Substitutions in a minibinder against a VOC domain-containing protein

A protein surface that mixes charged, polar and aromatic side chains asks two things of a binder: to cover nonpolar atoms, and to leave polar groups with either a partner or access to water. The target here, a VOC domain-containing protein, poses this problem at a largely helical site.

The target sequence is: MKMRRIDHLVLTVSDLEACKRFYHEVFDMPVIDDQTNDDVVTLRCGHQLIRLQKTDRANPLVAKHPTVGAADFCMIVGDQLEDVLHHLKSYYVEVITNEPIVKHGSEGEMRSIYLYDPDQNLLEISTYANK

The starting minibinder, 76 residues long, is: MKKMKDASPEEKEAKRRRLRYVMWNIYKKNGIPSSVDPEEFLEKEFGLTLEEYSDIFFHGTPEEKAEVLRLLRKYL

Predicted starting complex, target first:
């Protein structure tokens, strides 16, 4: 058996509209399915999907302990990190790490910055220097 | 962003998106209805047009930036 890739991630959110606007408007992620009346929003991040979902126990197919602020994940940008920092500042989005940190990812060495989304999920935004 | 008067349609839309996001957060934090027009609110509460607000942020003097920040502090 061979797993190919992560298709999507589900984030447990308390404020669906705030999180939708954050990912869509700050990070330019297209909203591809907006079922706000069903407490679900799906966004595209490259070849993957990010699904925002409120803690609704009516759906039995959810994480055993759906927890707001429990996510910690990395996304790759095509832009220079200095331009990303300037962009985030123009939206009044605070960045935890004002200077990029050297990290190691799936394709080797990367430079990373960190911030929180509206529900305190930890976001790592990174670029591969040699790509 | 250095020359607001020469902004392309795409640059103008980016300014609107930024303002819309910032104002939506202000509205939410302060109990202001989401139907309030962001540019109208900016003009009424800050005395600034979209172009003035954007120009000050990117190209303003320290004094101009400090004044905009002072006004925003009421809501942030």

All structures and effects on binding are computed estimates that have not been tested by experiment. Each trial alters the best design so far and is compared with it. Substitutions always refer to the binder.

What happens when the first helix receives V22→I + W24→H? The variant scores below the starting design. One side chain gains a carbon, while the other trades a broad indole for a smaller, more polar ring. Neither design can be placed reliably on the target, so contacts cannot explain the decline.

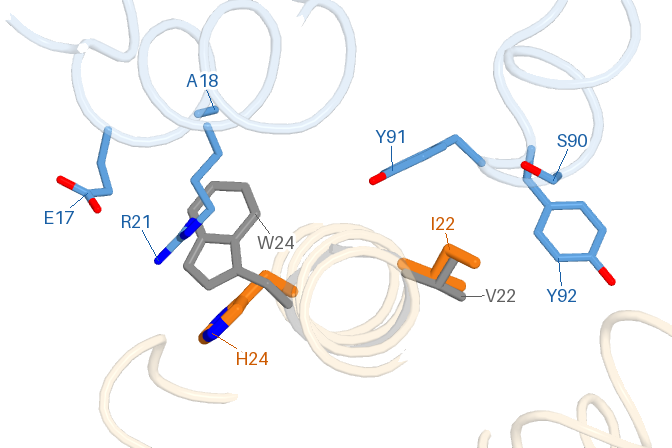
V22→I + W24→H, with old side chains gray, new ones orange, and target E17, A18, R21, S90, Y91 and Y92 blue. Here and below, any dashes link polar atoms that lie close in one sampled model; the discussion ignores those that don't recur across predictions.

How does R17→K + W24→H fare in the same helix? It is expected to be a weaker binder than the start. Lysine keeps arginine's charge but offers fewer hydrogen-bond donors. With the binding geometry uncertain, neither substitution can be singled out.

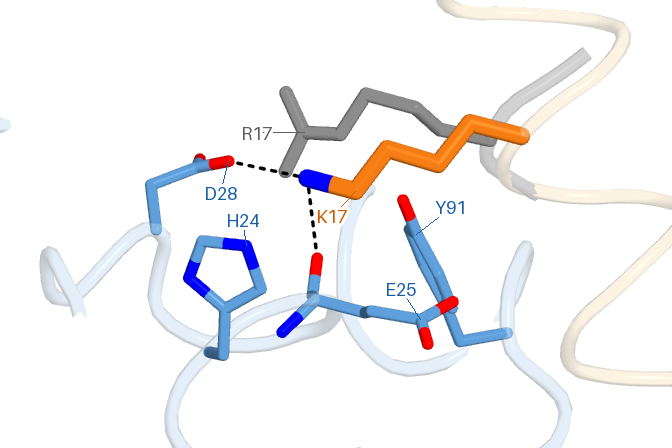
R17→K, shown with target H24, E25, D28 and Y91.

What comes of placing large aromatics in the first and third helices with R17→Y + F57→W? The pair scores below the start. It removes a positive charge and enlarges position 57, but yields no dependable model of the complex.

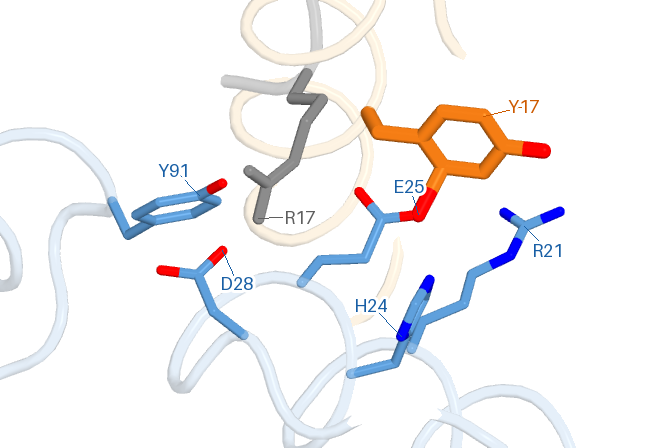
R17→Y, shown with target R21, H24, E25, D28 and Y91.

Does F57→I alone make a difference? It scores about level with the start, which is retained. A branched aliphatic side chain replaces the ring, and the binder's placement remains unresolved.

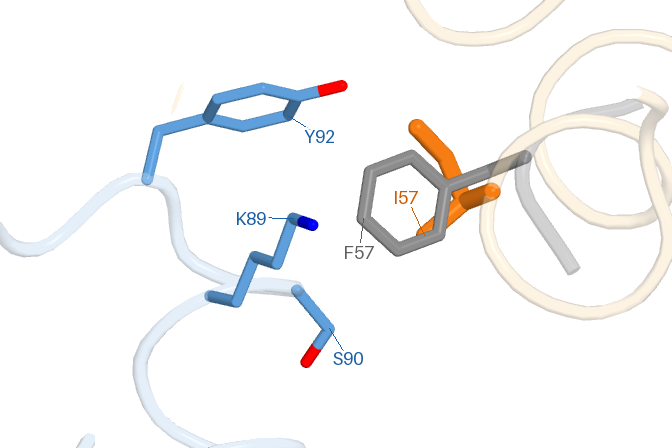
F57→I, shown with target K89, S90 and Y92.

What does V22→I do by itself? A weaker binder is expected. Both residues are hydrophobic and beta-branched, so the position may have little room for an extra carbon, although no reliable contacts confirm this.

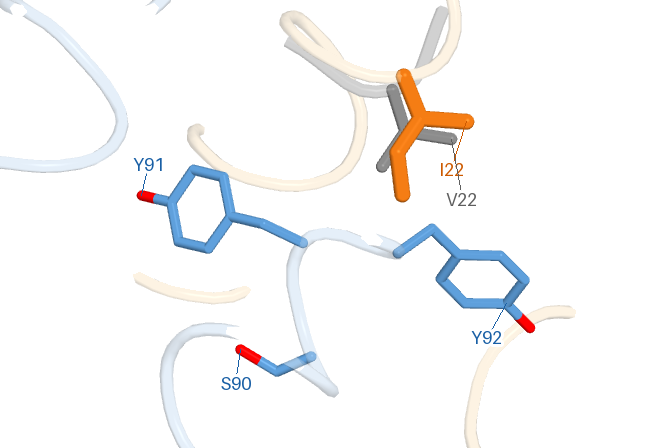
V22→I, shown with target S90, Y91 and Y92.

How does the first helix respond to W24→D? This variant scores below the start. Aspartate replaces a large aromatic surface with a small charged group and generally suits a helix's middle poorly. Either could matter, but the geometry is too uncertain to tell.

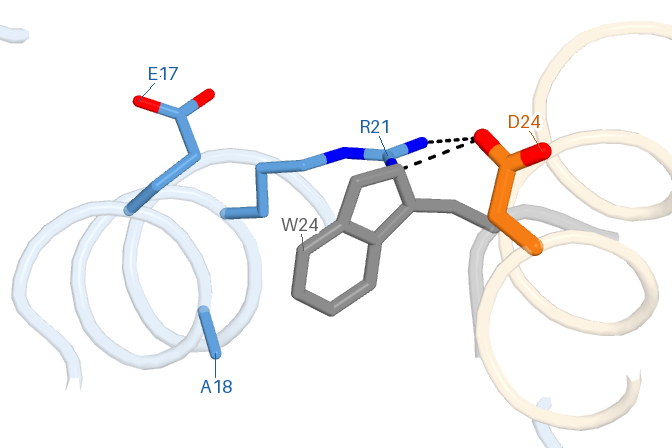
W24→D, shown with target E17, A18 and R21.

What about A14→G + R17→T, earlier in that helix? The result is expected to be a weaker binder. Both new residues favor helices less than those they replace, a possible cause that the poorly defined complex cannot confirm.

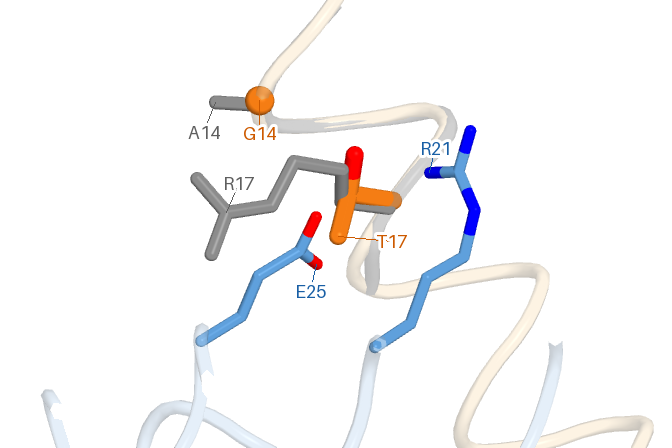
A14→G + R17→T with target R21 and E25, the old binder overlaid on the new pose.

Where does F57→V, in the third helix, rank? It scores above the start and becomes the best design so far. The binder now has a credible placement, with V57 against target Y92. Since isoleucine makes little difference here, valine's smaller size may be what lets the surfaces fit.

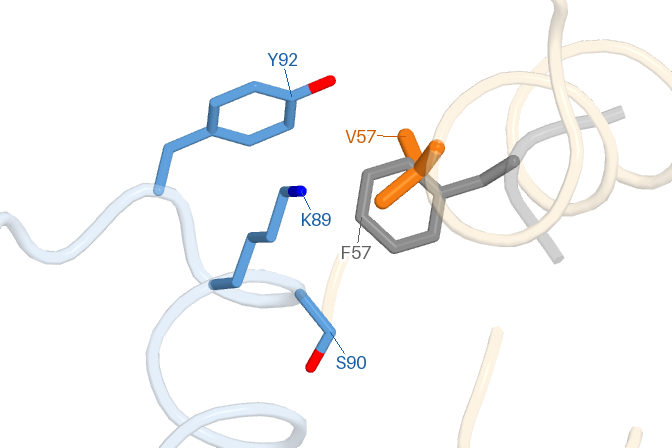
F57→V, shown with target K89, S90 and Y92.

With V57 carried forward, what follows from W24→H + F58→E? Predicted binding is about unchanged, and neither substitution is kept. Binder W24 covers target E17, A18 and R21, whereas histidine reaches only R21. In the third helix, F58 rests against target H86 and S90, while glutamate merely grazes H86. A new hydrogen bond from binder R18 to target S90 may offset these losses.

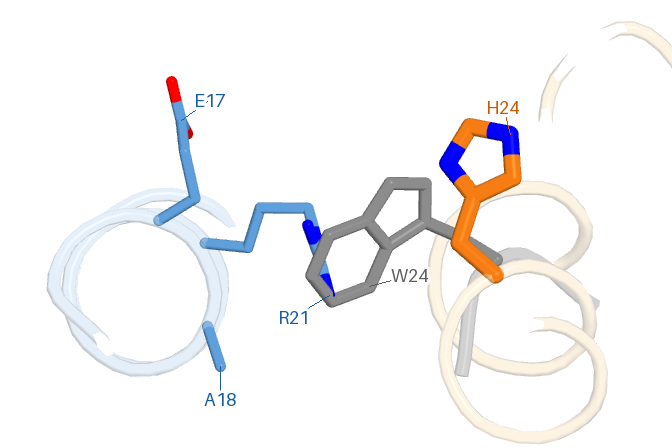
W24→H, shown with target E17, A18 and R21.

How does W24→H + L72→I, which extends to the fourth helix, compare? It scores about the same as the best design so far, which stays in place. Histidine again meets only target R21, this time adding a hydrogen bond that may compensate for its smaller surface. Binder I72 contacts target Y92 as leucine does, while binder V57 loses that contact.

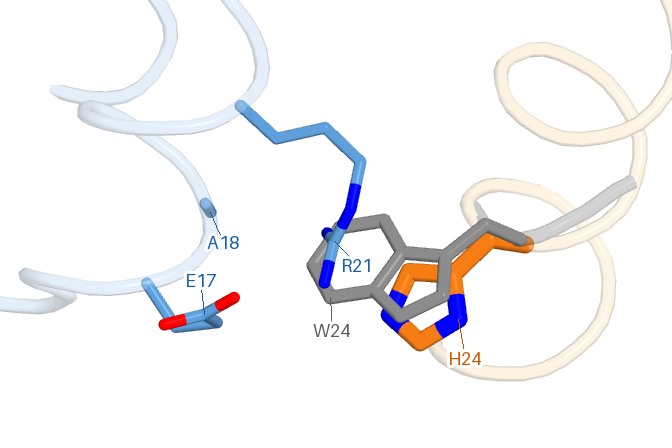
W24→H, drawn alongside target E17, A18 and R21.

What is the effect of R17→E + V68→F? A far weaker binder is expected. Beforehand, binder R17 only brushes target E25, D28 and Y91, and V68 in the fourth helix lightly meets target Y92. Afterward, the binder has no reliable placement. Glutamate may be repelled by the acidic pair, or phenylalanine may crowd Y92, but the trial cannot separate these possibilities.

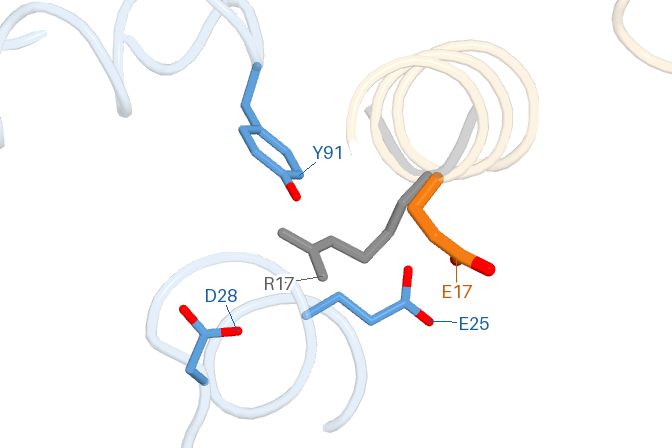
R17→E with target E25, D28 and Y91, the variant overlaid on the earlier design's pose.

What if the fourth helix takes L69→D + L72→I? This variant scores above the best design so far, and both substitutions are carried forward. L69 has no consistent target contact, but aspartate hydrogen-bonds to target Y92, while I72 preserves the packing there. Binder K-free contacts shift too: R73 and L76 now lie against Y92, V57 leaves it, and R18 gains a hydrogen bond to target S90. Surrounding the tyrosine while giving it a polar partner plausibly helps, though neither substitution is tested alone.

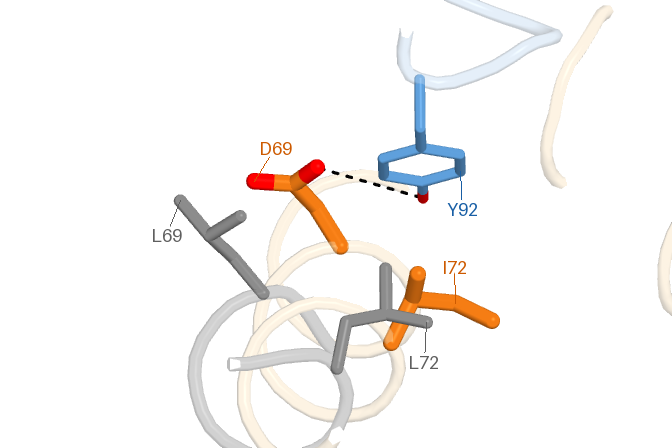
L69→D + L72→I, shown with target Y92.

Back in the first helix, how does R18→K + Y21→M perform? It scores far below the best design so far. Binder R18 hydrogen-bonds to target S90 and lies along S90 and Y91, while binder Y21 nestles among target R21, F22, E25, V26 and Y91. With both replaced, the modeled arrangement becomes uncertain. Lysine keeps the charge and methionine is hydrophobic, so the flat guanidinium, the aromatic ring or both may matter.

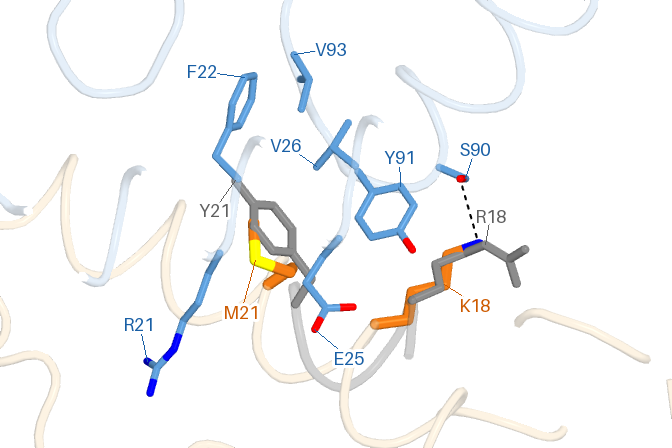
R18→K + Y21→M, shown with target R21, F22, E25, V26, S90 and Y91.

What results from F58→D + R73→K in the third and fourth helices? The variant is expected to be a far stronger binder and becomes the best design so far. Aspartate replaces phenylalanine's packing against target H86 with a hydrogen bond. Lysine keeps arginine's contact with target Y92 but loses its salt bridge to target E94. A short polar partner may suit the histidine, although the gain belongs to the pair and the contacts do not fully explain its size.

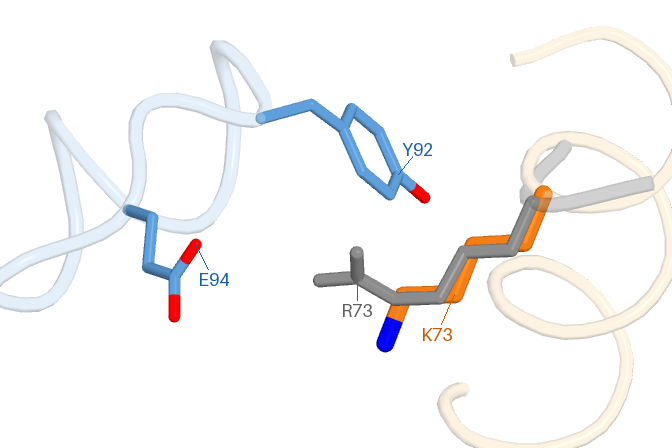
R73→K, shown with target Y92 and E94.

How does Y21→K alone affect this design? It scores far lower. The tyrosine's contacts with target R21, F22, E25, V26 and Y91 give way to an ill-defined complex. Lysine could in principle pair with E25, but a flexible, charged chain probably cannot cover this partly nonpolar patch as a ring does.

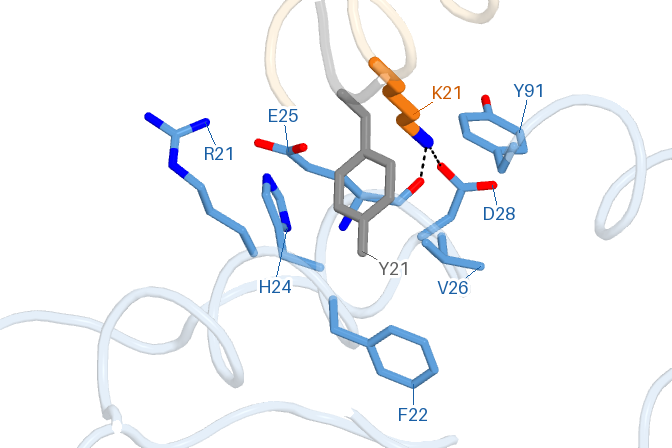
Y21→K, shown with target R21, F22, E25, V26, D28 and Y91.

What happens with W24→H + G47→V, which includes a loop position? Weaker binding is expected. Histidine retains contact with target R21 but gives up tryptophan's reach to target E17 and A18. Neither residue at position 47 engages the target consistently. Lost coverage could contribute, yet two other histidine pairings are about neutral, so valine may also strain the loop.

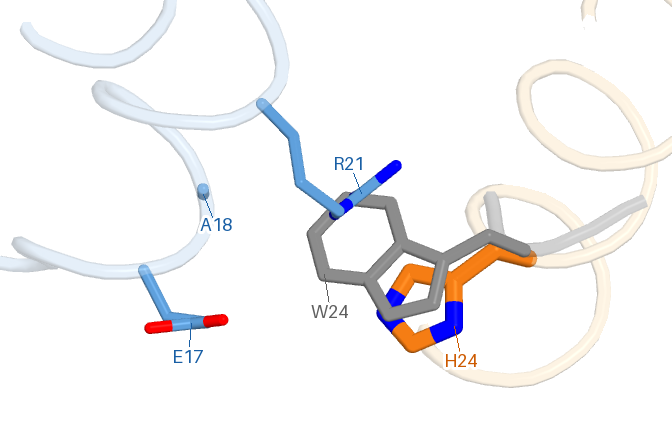
W24→H, viewed with target E17, A18 and R21.

Where does Y21→L + W24→Y stand? It scores far below the best design so far. Binder Y21 and W24 together span target E17, A18, R21, F22, E25, V26 and Y91, and their smaller replacements leave no trustworthy placement. Every variant lacking Y21 fares very poorly, which points toward that loss, though W24→Y may contribute.

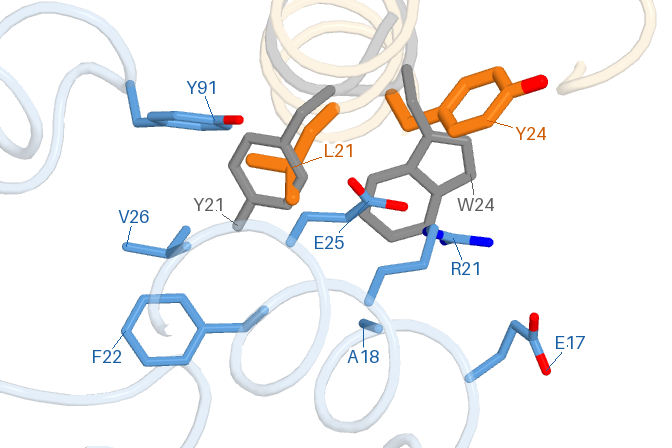
Y21→L + W24→Y, shown with target E17, A18, R21, F22, E25, V26 and Y91.

The best design overall carries F57→V + F58→D + L69→D + L72→I + R73→K. It scores far above the start and has a confidently predicted interface.

Its sequence is: MKKMKDASPEEKEAKRRRLRYVMWNIYKKNGIPSSVDPEEFLEKEFGLTLEEYSDIVDHGTPEEKAEVDRLIKKYL

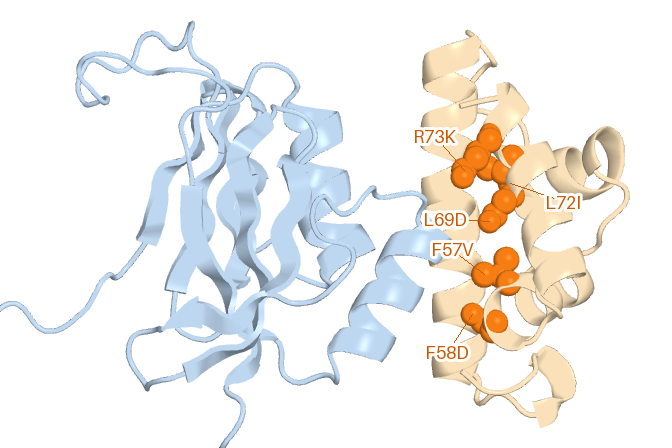
The final complex, with the target pale blue, the binder pale orange and side chains that differ from the start as orange spheres.

The predictions favor a first helix with two aromatics: Y21 on the patch around target F22, V26 and Y91, and, less strictly, W24 across target E17, A18 and R21. A compact V22 meets target Y91 and Y92. Basic residues flank this core, with binder R17 and K28 forming salt bridges to target D28 and D15, respectively, and binder R18 hydrogen-bonding to target S90.

Elsewhere, they favor a small valine at binder position 57 against target S90, and aspartates at 58 and 69 as hydrogen-bond partners for target H86 and Y92. Binder I72, K73 and L76 supply aliphatic surface around that tyrosine. The predictions argue against replacing binder Y21, enlarging V22 or putting aspartate at position 24, and, on the evidence of a paired change, against combining an acid at 17 with a bulky ring at 68.